Reshaping a minibinder against a DUF7660 family protein

The surface this binder covers, on a DUF7660 family protein from Pseudomonadota, is mostly helical and rich in glutamate. Beside the acidic residues lies a patch of tryptophan, tyrosine and leucine. The binder is a 72-residue miniprotein with three helices. All structures and binding effects here are inferred by computation, and none has been observed experimentally.

Target sequence: MNKVNFEESIKHIESRDDFVGFVRALKNDLLLDPESWENPTLEEFLEALSSWTEDMDGYYKNNNLPMPTDIPWSRFAEILLASKYYE

Starting binder: SEERRRIDRMQRILARLPSDQLDPERARRIAEEIVEAQGPAFGVPGKTLEEIGADRRAIRERVLREYGVEVR

Computed backbone of the complex, before any changes:
């Protein structure tokens, strides 16, 4: 398996160390596969992070998922992954 | 609201269009067409974050190509 499946990886994040590893993998993904990123610059990424965090209730509603009430390490990772794609 | 999110998406698209290639009216029409074609902000239920992004990029690139605008 040559490409990280970030969506699957998030399901296994429980600890701070898991999150650190996730972020390092995400950074490497930007370096190795920038064309897959909708938001490859810092400015674009931060805008997406802000916009996704404001809008994310719609994502959970559309997928029949519980509305989040906390920010465990896995949700933090999910927000970062969303920021790669959300425009 | 969904309307607010649609407006926000249009503004983000406008900010990324090549302003030196397009007059403001044409840029607005292109941005509106992209947002309309992409549909709801979160797409179809059951898609992953990656799939949502890929769909939205493909639509944006198709519309830009139809207008003769340089892609990314």
């Amino acid at each position: 398996m040559n490409k990280v499946n970030f969506e699957e990886s998030i399901k296994h994040i429980e600890s701070r160390d898991d999150f650190v590893g996730f972020v390092r993998a995400l950074k490497n993904d930007l370096l190795l596969d920038p064309e897959s990123w909708e938001n490859p610059t810092l400015e674009e990424f931060l805008e997406a992070l802000s916009s996704w965090t404001e809008d994310m209730d719609g994502y959970y509603k559309n997928n029949n998922l519980p509305m989040p009430t906390d920010i465990p390490w896995s949700r933090f990772a999910e927000i970062l992954l969303a920021s790669k794609y959300y425009e | 609201s969904e309307e607010r999110r649609r407006i926000d998406r249009m503004q983000r698209i406008l900010a990324r269009l090549p302003s030196d290639q397009l007059d403001p009216e044409r840029a607005r029409r292109i941005a509106e067409e992209i947002v309309e074609a992409q549909g709801p902000a979160f797409g179809v239920p059951g898609k992953t974050l990656e799939e949502i992004g890929a769909d939205r990029r493909a639509i944006r690139e198709r519309v830009l190509r139809e207008y003769g605008v340089e892609v990314r």

At the start, the binder's first helix presents R5, R12 and R16 to the acidic surface, and its third helix adds R57 and R60. Binder F42, in a loop, and L49, on the third helix, rest against the target's W52 and Y59. Each variant is made from and compared with the baseline, the best design so far, and substitutions always refer to the binder.

R5H/R9F/T48P/E50A: a worse binder, by prediction. In the baseline, R5 forms a salt bridge with target D55, while T48 and E50 lean on target E7 and Y85. Histidine is shorter than arginine and mostly uncharged, so it may not sustain that bridge. The variant has no reliable pose in which to check, and the starting design stays.

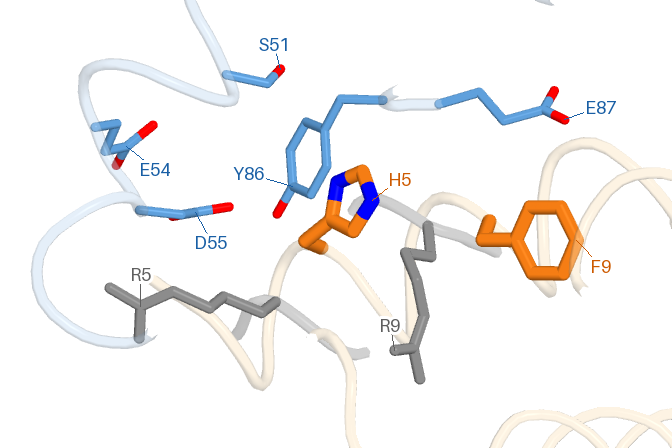
R5H/R9F near target E54, D55 and E87, with old side chains in gray, new ones in orange and target residues in blue. Dashes in these pictures mark polar contacts in a single prediction; the text counts only contacts that most of the models share.

K47E/L49F/I52T/G53A vs. the baseline: a large predicted advantage to the baseline. Binder L49 nestles among target W52, Y59, L81 and A82, and I52 also meets Y59. Phenylalanine could crowd that pocket and threonine offers less hydrophobic surface, but with no dependable model of the complex, these remain guesses.

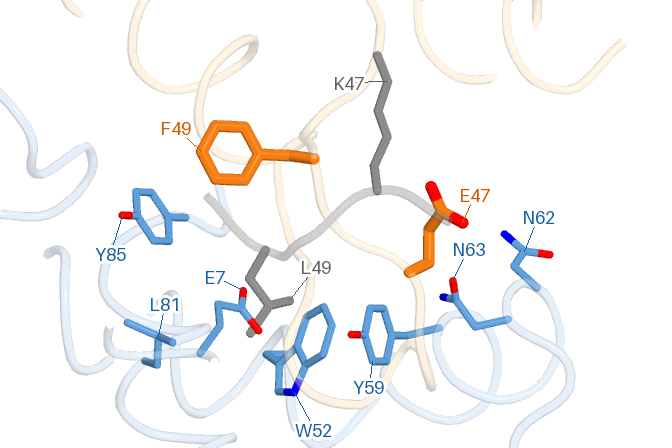
L49F/K47E laid onto the earlier pose, near target W52, Y59, N63 and L81.

When R4K/R57Y is introduced into the baseline, predicted binding is weakened. Binder R4 only grazes target E54, whereas R57, on the third helix, forms a salt bridge with target E38. The lost charge at 57 is the likelier cause, though the variant's placement is uncertain and the substitutions are not separated.

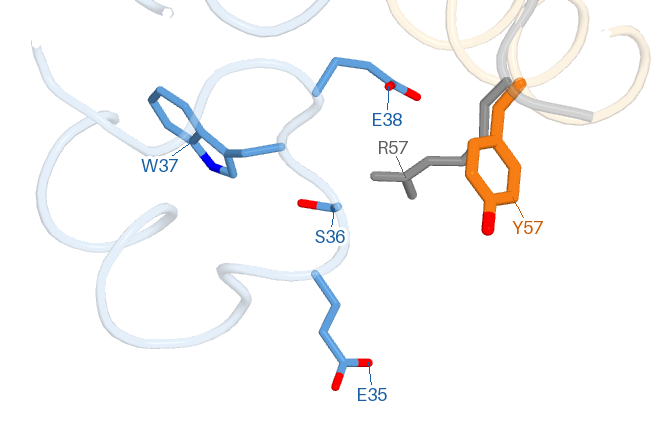
R57Y near target E35, W37 and E38.

If I had to sum up the prediction for R16K/F42Y/L49T/I52L, it'd be "much worse". Binder R16 hydrogen-bonds to target N39 and the backbone of E38, and the other replaced residues all touch target Y59. Threonine at 49 would plausibly underfill the hydrophobic pocket, but no convincing pose emerges. The starting design remains the baseline.

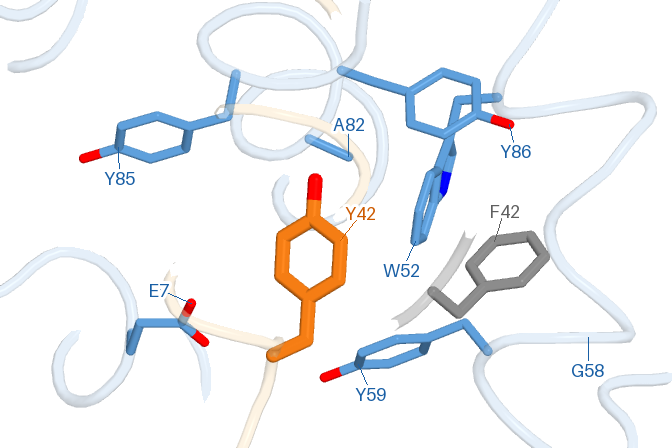
F42Y laid onto the earlier pose, near target W52, G58, Y59 and Y86.

In the presence of E2R/R9Q/F42H/K47R, modelled binding appears enhanced, and this becomes the baseline. Binder H42 keeps phenylalanine's contacts with target G58, Y59 and N62, gives up W52, D55 and Y86, and adds a backbone hydrogen bond to N62. Binder R5 also gains a salt bridge to target E54. The other substituted residues make little or no contact, although E2R may help by turning a negative charge positive near an acidic target.

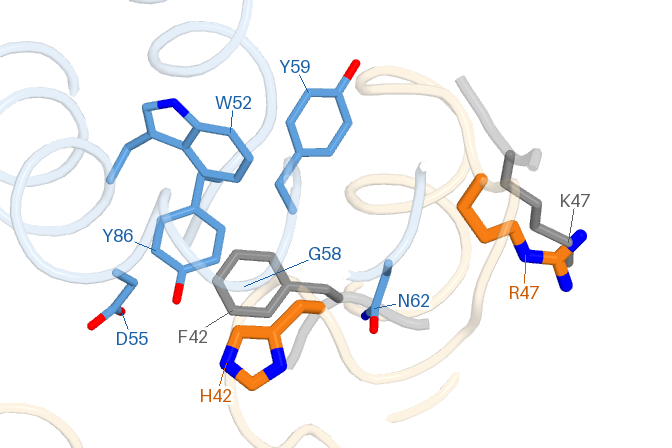
F42H/K47R near target W52, G58, Y59 and N62.

Predicted binding with R5E/R16Q/G46Y worsens sharply, so the baseline stays. Binder R5 had paired with target E54 and D55, and R16 with target E87. The variant reverses one charge, removes the other and puts a bulky ring in place of a loop glycine. Any of these could hurt, and no trustworthy pose is available to decide.

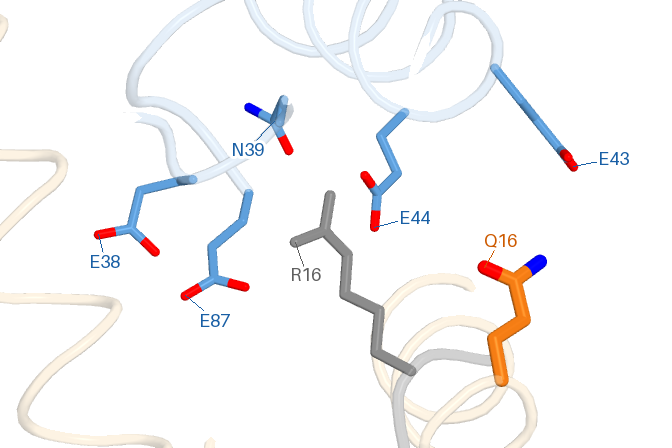
R16Q laid onto the earlier pose, near target E38, N39, E44 and E87.

T48V/E50D/R56V/R57M: a much worse binder, as computed. In the baseline's third helix, R56 lies against target Y86 and E87, and R57 pairs with target E38. Losing these positive charges probably suits the acidic surface poorly, though the new contacts cannot be placed with confidence. The variant is dropped.

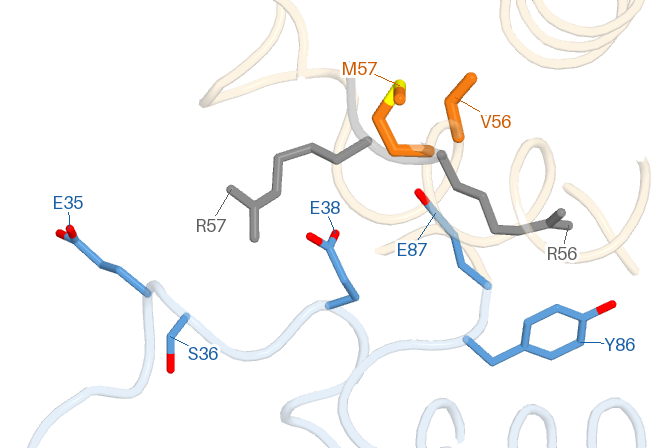
R57M/R56V laid onto the earlier pose, near target E38, Y86 and E87.

P18Y vs. the baseline: predicted advantage to the variant, which is carried forward. Neither residue at this first-helix position makes steady contact with the target. Elsewhere, binder Q9 gains hydrogen bonds to target N39 and the backbone of E44. Proline constrains a helix, so replacing it may let this one settle differently, an indirect effect at most.

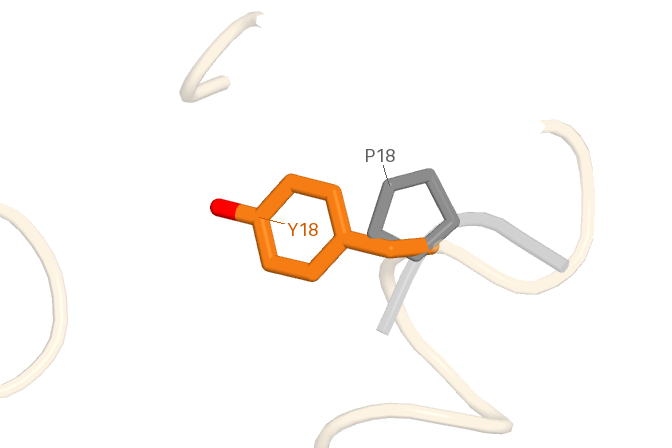
P18Y, with the old binder laid onto the new pose and no target residue close enough to draw.

When R47E/L49I is introduced into the baseline, computed binding is left essentially unchanged, and the variant is not kept. Binder I49 retains leucine's backbone hydrogen bond to target E7 and its packing against W52, Y59, L81 and A82. The pocket seems to accept either aliphatic shape. Binder E47 hydrogen-bonds to target N63 through its backbone, which may explain why the charge reversal is tolerated.

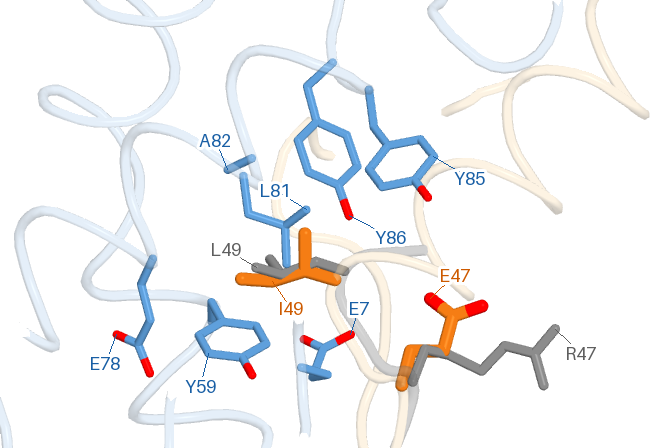
L49I/R47E near target E7, Y59, L81 and A82.

For E36A/G43P/L64A, the prediction in a word is "better", and it becomes the baseline. Binder positions 36 and 64 have no steady target contact before or after. Proline at 43 loses glycine's backbone hydrogen bond to target N62, while binder R47 gains one to target N63 and Q9 switches to target E43. A stiffer loop or one less negative charge might help, but the contacts do not settle it.

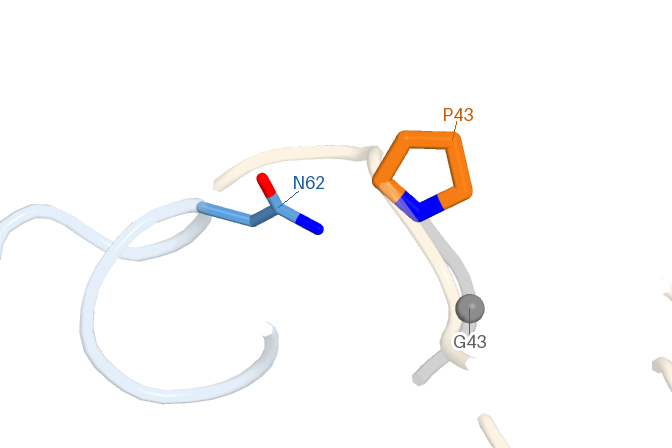
G43P near target N62, with the old binder laid onto the new pose.

In the presence of I13F, predicted binding appears diminished, and isoleucine stays. On the first helix, I13 touches target E44, and the larger ring reaches E38 and E87 as well. Meanwhile, binder Q9 and R57 lose hydrogen bonds to target E43 and the backbone of E35. A bulky hydrophobic group may be a poor fit among carboxylates, even though it touches more of them.

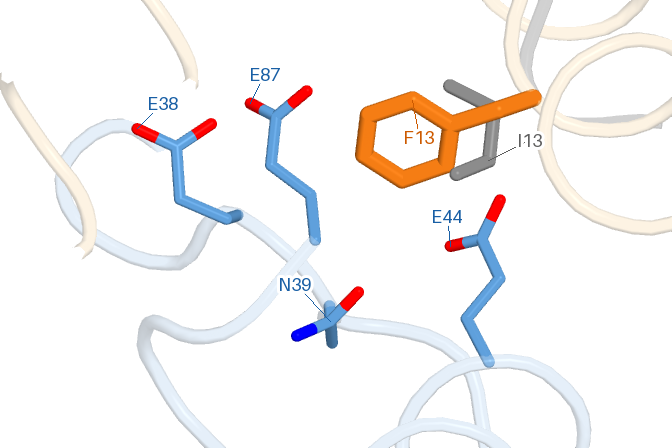
I13F near target E38, E44 and E87.

Modelled binding with R57K holds, so the baseline keeps its arginine. Lysine preserves the packing and salt bridge with target E38 and loses the hydrogen bond to the backbone of target E35. Positive charge looks like the main requirement here, consistent with the poor showing of the variants carrying tyrosine or methionine.

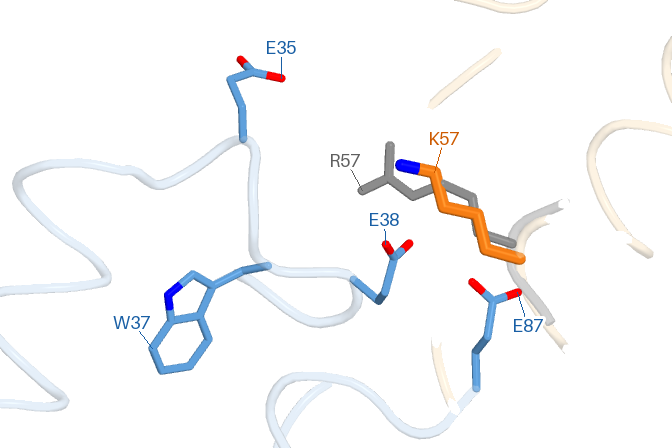
R57K near target E35, E38 and E87.

M10R/I52V: a far worse binder, by prediction, and it is set aside. Where methionine only brushed target E87, binder R10 forms a salt bridge and a hydrogen bond to its backbone. But the shorter V52 no longer reaches target Y59, the pose shifts, and binder R2 loses its bridge to target D55. Either substitution could be responsible, and an attractive new ion pair does not guarantee a better complex.

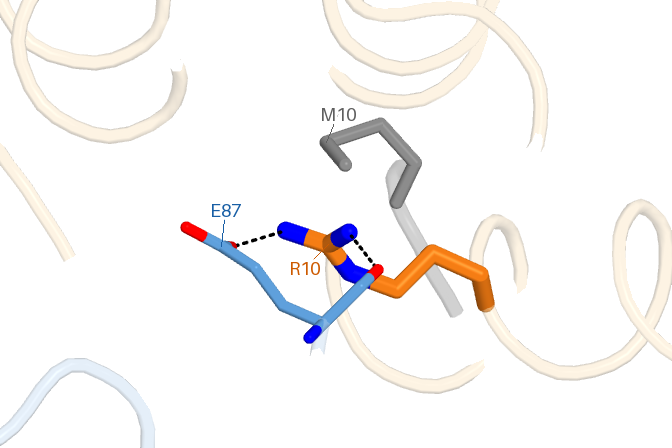
M10R near target E87.

R2K/H42N vs. the baseline: advantage to the variant in the prediction, making it the new baseline. Binder K2 still touches target E54 but now forms a salt bridge only with D55. In the loop, N42 keeps the backbone hydrogen bond to target N62 and packs against Y59, while neighboring binder A41 gains contact with target Y86. A compact side chain may help the loop sit closer, though the credit cannot be divided.

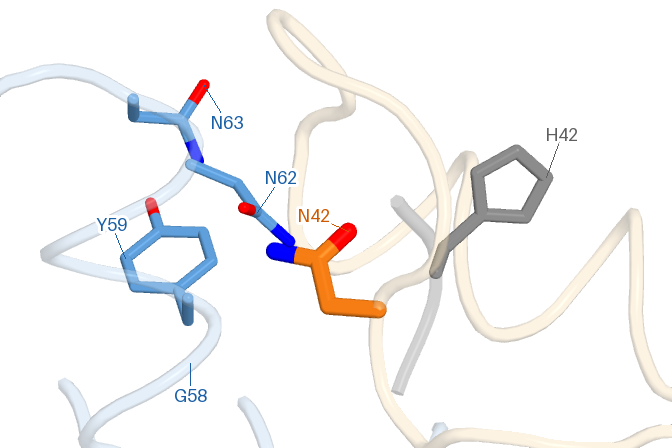
H42N near target G58, Y59 and N62.

When N42M/R60Y is introduced into the baseline, predicted binding is greatly weakened, and the baseline stands. Binder M42 spreads over target W52, D55, G58 and Y59 but loses the backbone hydrogen bond to N62. On the third helix, Y60 can hydrogen-bond to target E38 but cannot reproduce arginine's salt bridges with E38 and E87. Both trades exchange polar interactions for bulkier or greasier contact, and either may be costly.

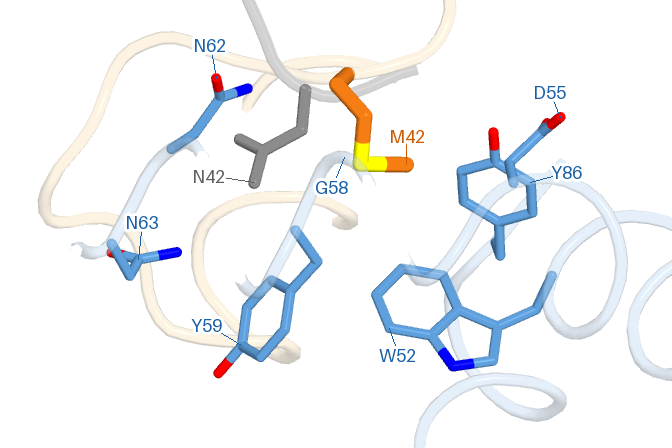
N42M near target W52, D55, Y59 and N62.

If I had to sum up the prediction for R16L, it'd be "far worse", so arginine stays. Binder R16 hydrogen-bonds to the backbone of target E38, rests on P40 and forms a salt bridge with E44. Leucine keeps only some packing against E44. As a lone substitution, this is good evidence that the site depends on arginine's polar tip. The earlier lysine and glutamine variants fared badly too, albeit with other changes.

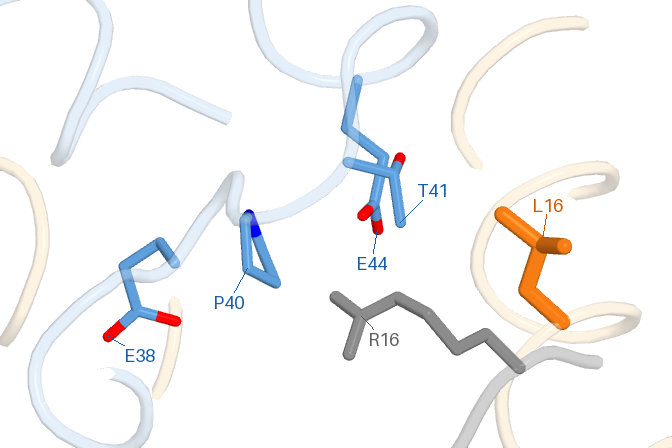
R16L near target E38, P40 and E44.

In the presence of Q38R, computed binding appears enhanced, and the substitution is kept. On the binder's second helix, glutamine hydrogen-bonded to target E87. Arginine forms a salt bridge with that residue and a hydrogen bond to its backbone, while binder I13 and I52 gain packing against target E87 and Y86, respectively. Adding charge where a polar contact already exists plausibly explains the gain.

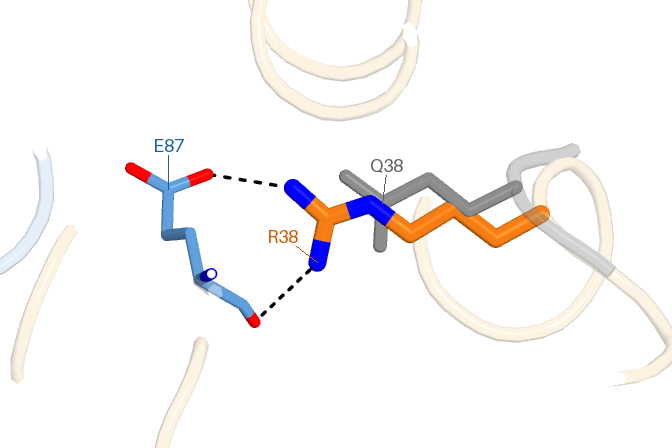
Q38R near target E87.

That variant is the best design overall. It differs from the start by E2K/R9Q/P18Y/E36A/Q38R/F42N/G43P/K47R/L64A, has a confidently modelled interface, and is predicted to bind far better.

Final binder: SKERRRIDQMQRILARLYSDQLDPERARRIAEEIVAARGPANPVPGRTLEEIGADRRAIRERVAREYGVEVR

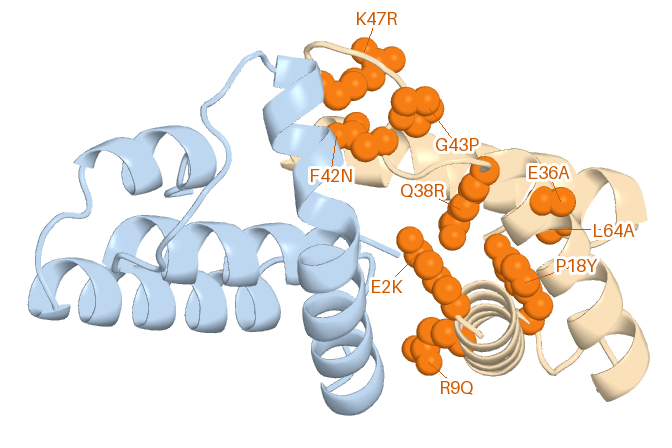
The final complex, with the target in pale blue, the binder in pale orange and side chains that differ from the start as orange spheres.

The predictions favor a binder that meets this target's acidic residues with well-placed positive charges. The clearest cases are arginine at binder 16 for target E44, arginine at 38 for target E87, and arginine or lysine at 57 for target E38. Binder R60 bridges target E38 and E87, while binder K2, R5 and R6 cover target E54 and D55, though these positions are never tested alone.

At the hydrophobic patch around target W52 and Y59, the models favor leucine or isoleucine at binder 49 and keeping isoleucine at 52. Nearby, they favor a compact polar residue at binder 42, in a loop whose backbone hydrogen-bonds to target N62 and N63. They argue against removing the charges that pair with the target's glutamates, placing an aromatic ring at binder 13, or pursuing extra contacts that disturb those already in place.